Biochemist: The target is the copper chaperone CopZ from Cytophagales: MKKFKTNVKCGACVAAITPEMNKLENTEWQVDLSHPDRILAVQGNTPSSKVIEALEKAGYKAEEI
The starting nanobody, numbered sequentially, is: DVQLVESGGGLVQPGGSLRLSCAASGDISSDTDMGWYRQAPGKQRELVATILSNGRAVYADSVKGRFTISRDNAKNTVYLQMNSLRPEDTAVYYCNADSFRPGSGPEEYWGQGTLVTVSS

Predicted structure:
């Protein structure tokens, strides 16, 4: 499991990243919006660079913990 | 440090329009998203609209087609144009800035709020 700090902060923000995140094959993901760092948890073998790229393409930021 | 000052709230009839402004000052990161949340009495604060640092706008479903968010980068100011207002839009509207800083992650800033009342 990989975890990332993000600036995703709302349900509409989660919807905005979903098309790009769903392009990641064999990847389960979830965002903990109650955490102050809005943690994105990613399960699967997806490289961290691909996760960060997907968020940035949607207009958001991520930094691996 | 970032400070946010809202203006433009008030009383308006159903079907009317208002434009909210939020001026940001202080140490603003280039990766700052700005937007608006609202809170009606007895309800949780909810997103209205946010404009990302890349210019993408994200709206709550309840306001799509009626509200427009925009940003004037020269003034560090975000605007919310609210059209076709309904009594359900009555709330305190809060300006929000969310700066993402390398190493630190997200940092949020909030204004004091401006009241919007939609009533006949």
């Amino acid at each position: 499991m990989k975890k990332f700090k993000t600036n995703v902060k709302c349900g509409a923000c989660v919807a905005a990243i979903t098309p790009e995140m769903n392009k990641l094959e064999n990847t389960e993901w979830q965002v903990d919006l109650s955490h102050p760092d809005r943690i994105l948890a990613v399960q699967g073998n997806t490289p961290s660079s691909k996760v960060i790229e997907a968020l940035e393409k949607a207009g958001y930021k991520a930094e691996e913990i | 440090d970032v400070q946010l000052v809202e203006s433009g709230g008030g009383l308006v009839q159903p079907g009317g329009s208002l434009r909210l402004s939020c001026a940001a000052s202080g140490d603003i990161s280039s990766d700052t998203d700005m937007g608006w949340y609202r809170q009606a009495p007895g309800k949780q604060r909810e997103l209205v609209a946010t404009i990302l640092s890349n210019g993408r706008a994200v709206y709550a479903d309840s306001v799509k087609g009626r509200f427009t968010i925009s940003r004037d980068n020269a003034k560090n100011t975000v605007y919310l144009q609210m059209n076709s207002l309904r009594p359900e839009d009555t709330a305190v509207y809060y300006c929000n800035a969310d700066s993402f800083r390398p190493g630190s992650g997200p940092e949020e800033y909030w204004g004091q709020g401006t009241l919007v009342t939609v009533s006949s």
All structures and binding outcomes here are computational estimates, and none has been measured.

Is V58F+N96L harmful or helpful to the complex?

Structural biologist: Harmful, by prediction. The binder's Val58 in CDR2 rests on the target's Ala12, and its Asn96 in CDR3 hydrogen-bonds to the target's Lys9. The mutant has no reliable pose, so the cause is unclear.

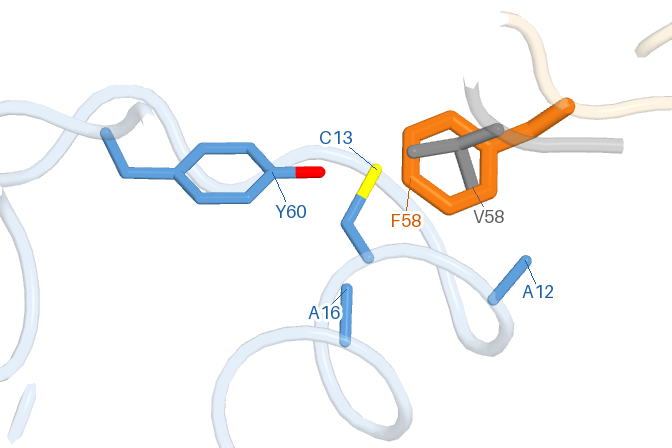
V58F near the target's Ala12, Cys13, Ala16 and Tyr60, with the old side chain gray, the new one orange and target residues blue. Each close-up shows one of several predicted models, with close polar atoms joined by dashes; the discussion ignores those that don't recur across predictions.

Biochemist: Suppose I say F100W would impair recognition of the target. True?

Structural biologist: Not true; predicted recognition improves, and this becomes the best design so far. Both rings at this CDR3 position lie against the target's Lys5, Thr6, Asn7, Lys61, Ala62 and Glu63. The larger indole probably covers this largely strand-built surface more fully.

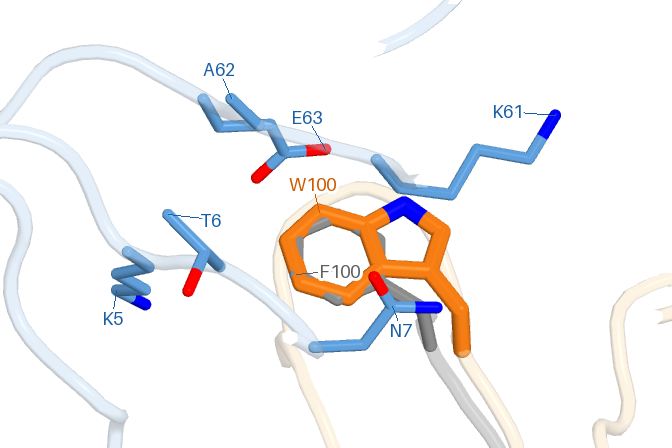
F100W with the target's Lys5 to Asn7 and Lys61 to Glu63.

Biochemist: Could W100N+P106T give the binder a tighter hold?

Structural biologist: No, a far looser one is expected. The indole goes, along with CDR3's Pro106, which sits against the target's Thr6, Asn7, Asp37 and Arg38. No convincing pose emerges; small polar replacements may bury too little surface.

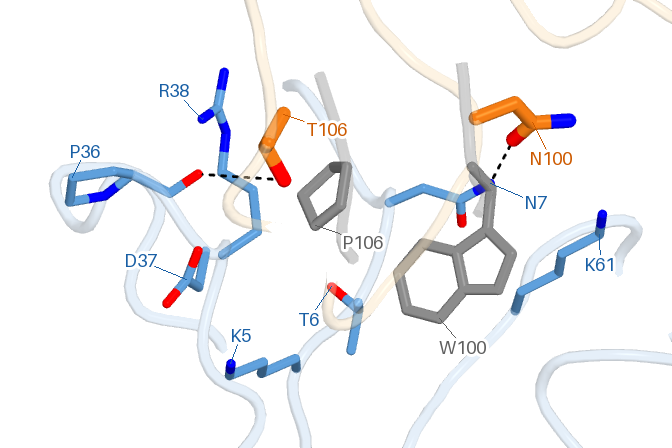
W100N+P106T near the target's Lys5, Asn7, Arg38 and Lys61.

Biochemist: Would V58I+N96F be a gain or a loss for binding?

Structural biologist: A predicted gain, so both carry forward. Ile58 reaches beyond the target's Ala12 to Ala16 and Tyr60. Phe96 trades a hydrogen bond for packing against the target's Lys9, whose long hydrocarbon stem suits a ring. The binder's Glu108 gains a salt bridge to that lysine, while its Leu47 leaves the target's Cys10. Neither mutation can be credited alone.

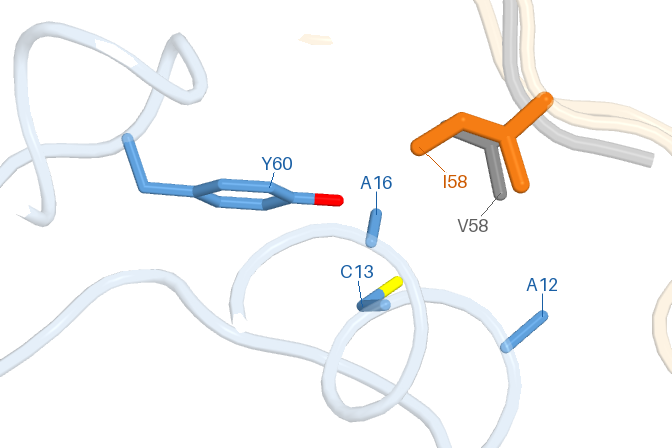
V58I with the target's Ala12, Cys13, Ala16 and Tyr60.

Biochemist: Does P106V harm or help the complex?

Structural biologist: It helps in the model, and it stays. Valine keeps proline's contacts with the target's Asn7 and Arg38 but drops Thr6 and Asp37. That doesn't explain the improvement, though removing proline's ring might let the loop settle better.

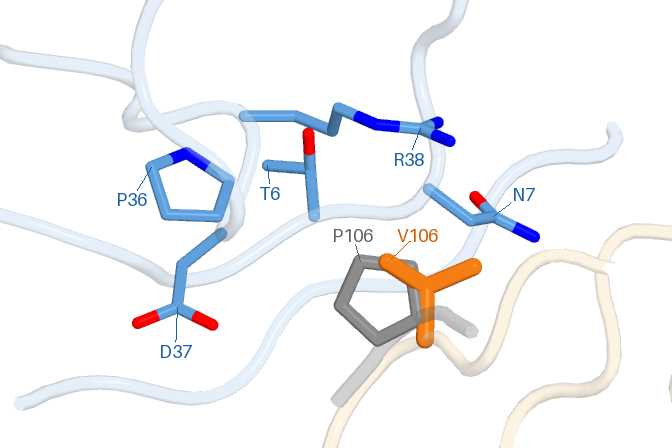
P106V with the target's Thr6, Asn7 and Pro36 to Arg38.

Biochemist: V106L would impair recognition: true or false?

Structural biologist: True, and severely, by prediction. Leucine still meets the target's Asn7 and Arg38, but the binder's Asp98 loses its salt bridge to Arg38, and its Gly103 loses a backbone hydrogen bond to the target's Lys5. The longer side chain may displace CDR3.

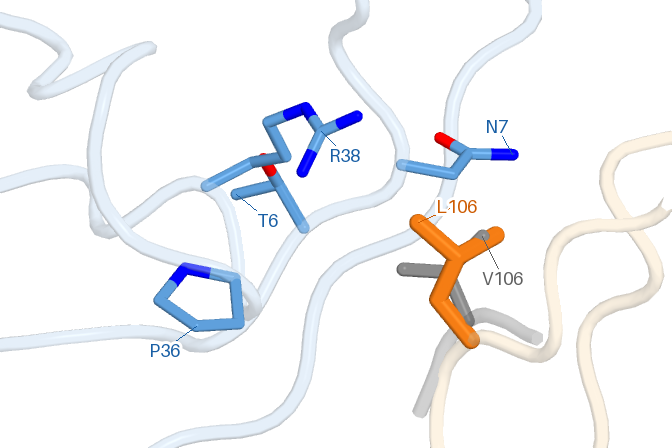
V106L with the target's Thr6, Asn7, Pro36 and Arg38.

Biochemist: Could N54T+F96N tighten the hold?

Structural biologist: No, the computed hold is much looser. CDR2 position 54 only grazes the target's Gly59 either way. Asn96 regains its hydrogen bond to the target's Lys9, but the binder's Glu108 and Trp110 lose their contacts with that lysine. I suspect the missing ring, though this design doesn't isolate it.

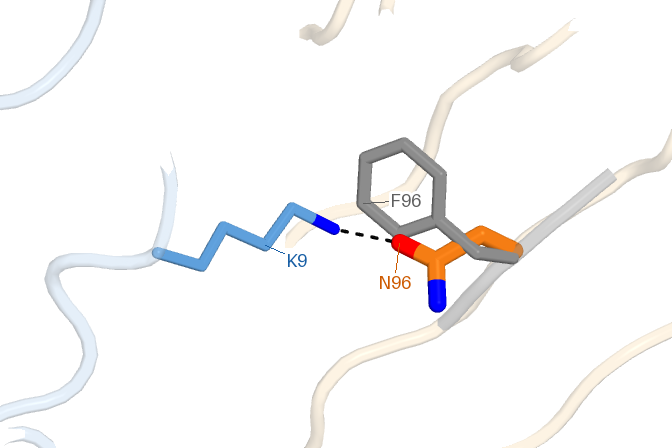
F96N beside the target's Lys9.

Biochemist: Is W100H a gain or a loss?

Structural biologist: A large predicted loss, with no dependable pose. Histidine is smaller and more polar, and probably cannot replace the indole's broad contact with the target's strands.

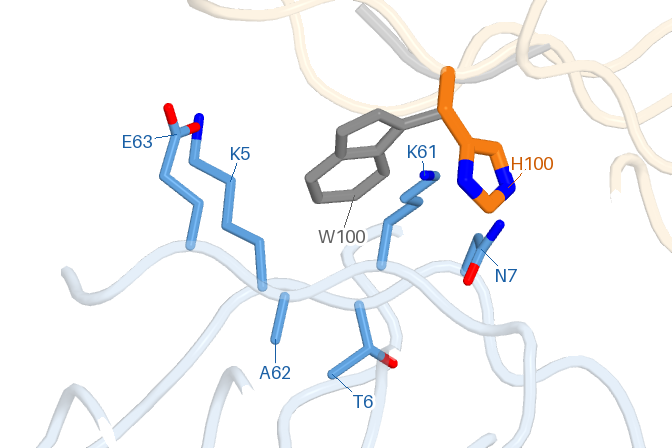
W100H, laid onto the earlier design's pose, with the target's Lys5 to Asn7 and Lys61 to Glu63.

Biochemist: Is R56V harmful or helpful?

Structural biologist: Harmful, in the prediction. CDR2's Arg56 leans on the target's Ala16 and hydrogen-bonds to the backbone of Ala16 and Ala58. Valine has neither the reach nor the side-chain donors, and makes no lasting contact.

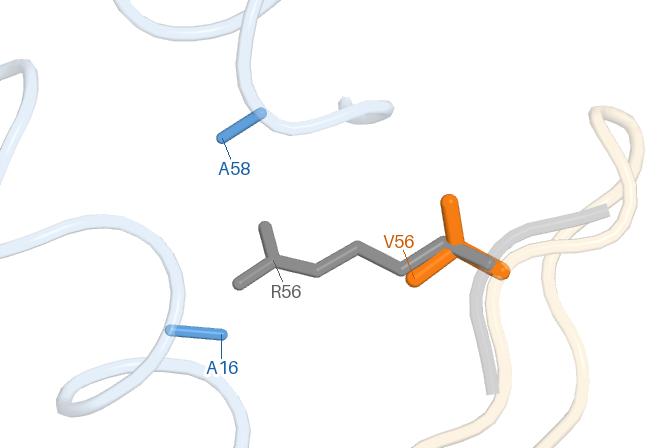
R56V with the target's Ala16 and Ala58.

Biochemist: Say W100F would impair recognition. True?

Structural biologist: True; predicted recognition falls sharply against the best design so far. Phenylalanine touches the same target residues as tryptophan, so their identities explain nothing. The preference for tryptophan holds in both backgrounds, plausibly because of its area.

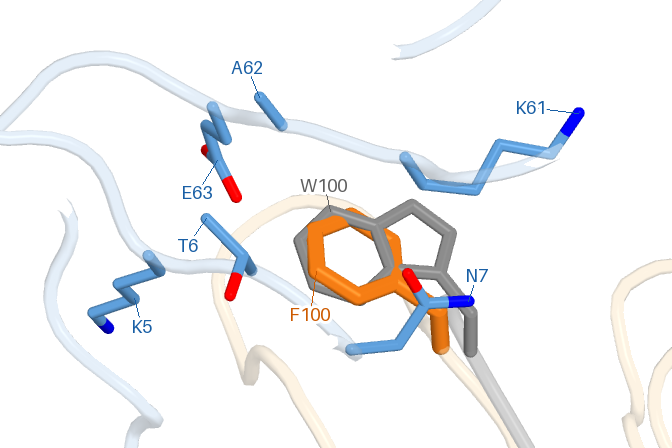
W100F with the target's Lys5 to Asn7 and Lys61 to Glu63.

Biochemist: Could N54L+R56L give a tighter hold?

Structural biologist: No, the modelled hold is far looser. Leu54 loses the slight contact with the target's Gly59, and Leu56 merely brushes the target's Ala58, without arginine's hydrogen bonds. The binder's Ile58 also leaves the target's Ala16. This fits a need for arginine, though either mutation could contribute.

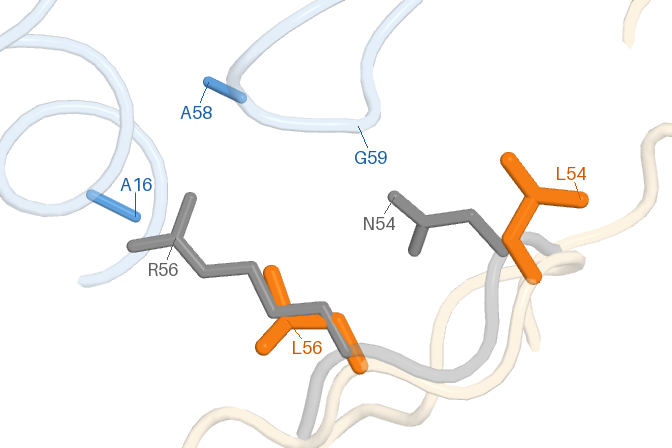
N54L+R56L with the target's Ala16, Ala58 and Gly59.

Biochemist: Would I58A+F96N be a gain or a loss?

Structural biologist: A heavy loss, as computed. The new alanine hardly reaches the target's Ala12, and the binder's Arg56 slips off the target's Ala16 toward its Ala58. Asn96 hydrogen-bonds to the target's Lys9, but the framework's Tyr37 stops packing there. Both sites lose nonpolar surface, so I can't divide the blame.

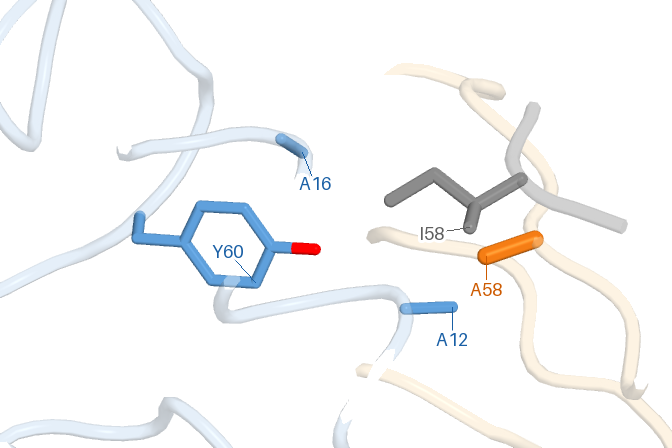
I58A with the target's Ala12, Ala16 and Tyr60.

Biochemist: Does D98W harm or help?

Structural biologist: It is predicted to do great harm. CDR3's Asp98 forms salt bridges with the target's Lys9 and Arg38. The mutant yields no trustworthy pose, presumably because tryptophan removes the complementary charge and adds bulk.

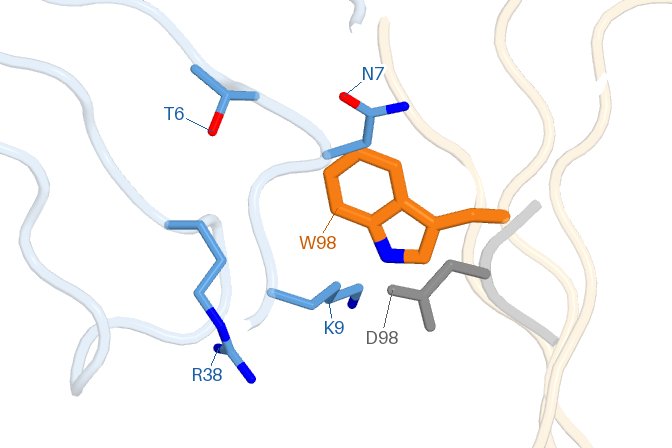
D98W with the target's Thr6, Asn7, Lys9 and Arg38.

Biochemist: P102L+G103Y would impair recognition. Is that true?

Structural biologist: True, a steep decline is expected. CDR3's Pro102 just skims the target's Glu63, while Gly103 uses its backbone to hydrogen-bond with the target's Lys5 and Glu63. The mutant's pose is uncertain, but proline and glycine often shape turns, and replacing them may distort this loop.

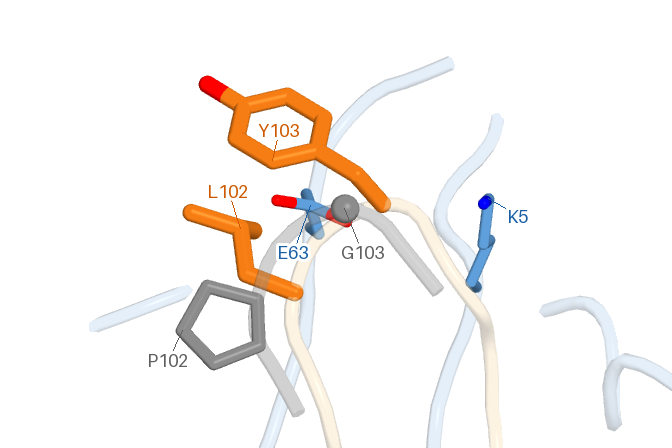
P102L+G103Y, laid onto the earlier design's pose, with the target's Lys5 and Glu63.

Biochemist: Could L52N tighten the hold?

Structural biologist: No, the predicted hold loosens. CDR2's Leu52 covers the target's Gly59 and Tyr60, whereas asparagine scarcely meets Gly59. The binder's Asp33 and Arg56 also lose their hydrogen bonds to the target's Asn7 and Ala16, respectively. Leucine's nonpolar packing may steady both.

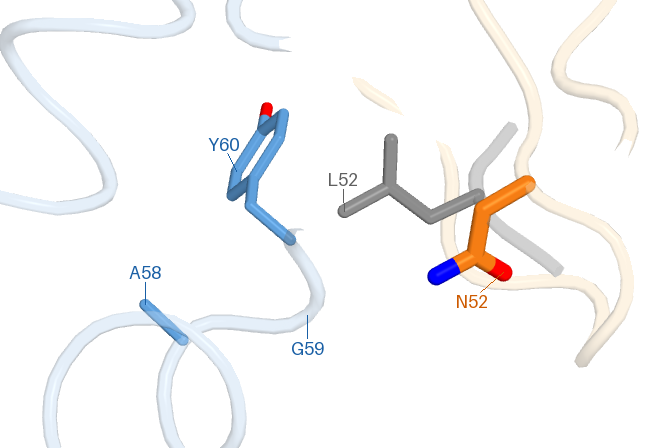
L52N with the target's Ala58, Gly59 and Tyr60.

Biochemist: Is D33E a gain or a loss?

Structural biologist: A large modelled loss. CDR1's Asp33 hydrogen-bonds to the target's Asn7; glutamate only brushes the target's Asn7, Lys9, Cys13 and Tyr60, and the binder's Ile58 leaves Tyr60. The charge is unchanged, so the extra length is the likely problem.

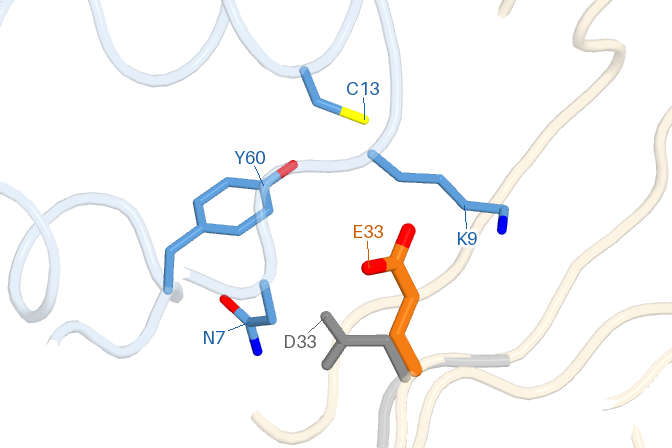
D33E with the target's Asn7, Lys9, Cys13 and Tyr60.

Biochemist: Is I58S harmful or helpful?

Structural biologist: Very harmful, by prediction. Serine gives up isoleucine's packing on the target's Ala12, Ala16 and Tyr60. The binder's Asp33 also lets go of the target's Asn7, and its Arg56 of the target's Ala16. This patch seems to need a nonpolar side chain that fills it.

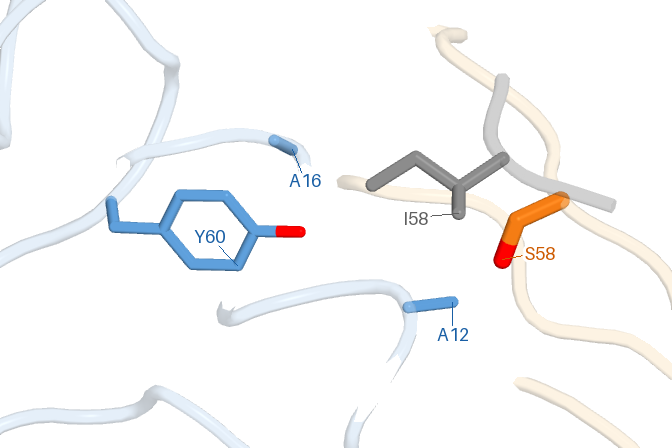
I58S with the target's Ala12, Ala16 and Tyr60.

Biochemist: Which design is best overall?

Structural biologist: The one with V58I+N96F+F100W+P106V. It is predicted to bind far better than the start, though confidence in its interface is only moderate.
Its sequence is: DVQLVESGGGLVQPGGSLRLSCAASGDISSDTDMGWYRQAPGKQRELVATILSNGRAIYADSVKGRFTISRDNAKNTVYLQMNSLRPEDTAVYYCFADSWRPGSGVEEYWGQGTLVTVSS

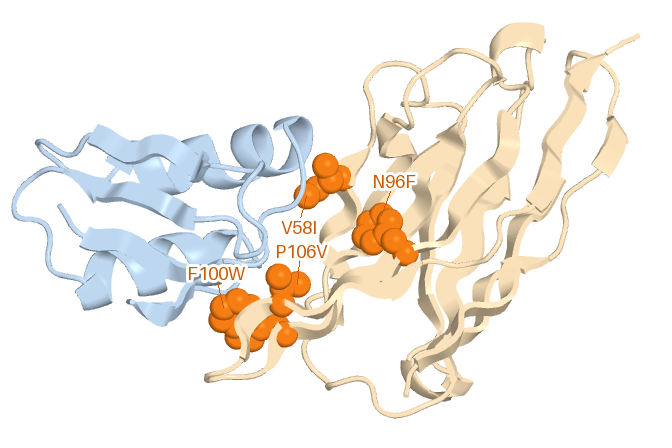
The final complex, target pale blue and binder pale orange, with side chains that differ from the start as orange spheres.

Biochemist: What does this target want from a binder?

Structural biologist: In CDR3, the predictions favor tryptophan at 100 across the target's strands, compact valine at 106 and glycine at 103 for backbone hydrogen bonds. The target's Lys9 and Arg38 suit the binder's acidic Asp98 and Glu108, with its Tyr37, Phe96 and Trp110 around Lys9, although Phe96 is never varied alone.

In CDR2, they favor nonpolar Leu52 and Ile58 around the target's Tyr60 and neighboring helix, and Arg56 reaching the target's backbone. In CDR1, short Asp33 suits the target's Asn7, and the unvaried Asp31 pairs with the target's Lys61.

They argue against smaller side chains at 100, small polar ones at 52 or 58, aliphatic ones at 56, extra length at 33 or 106, tryptophan in place of the charge at 98, and bulky replacements for the Pro102 and Gly103 pair.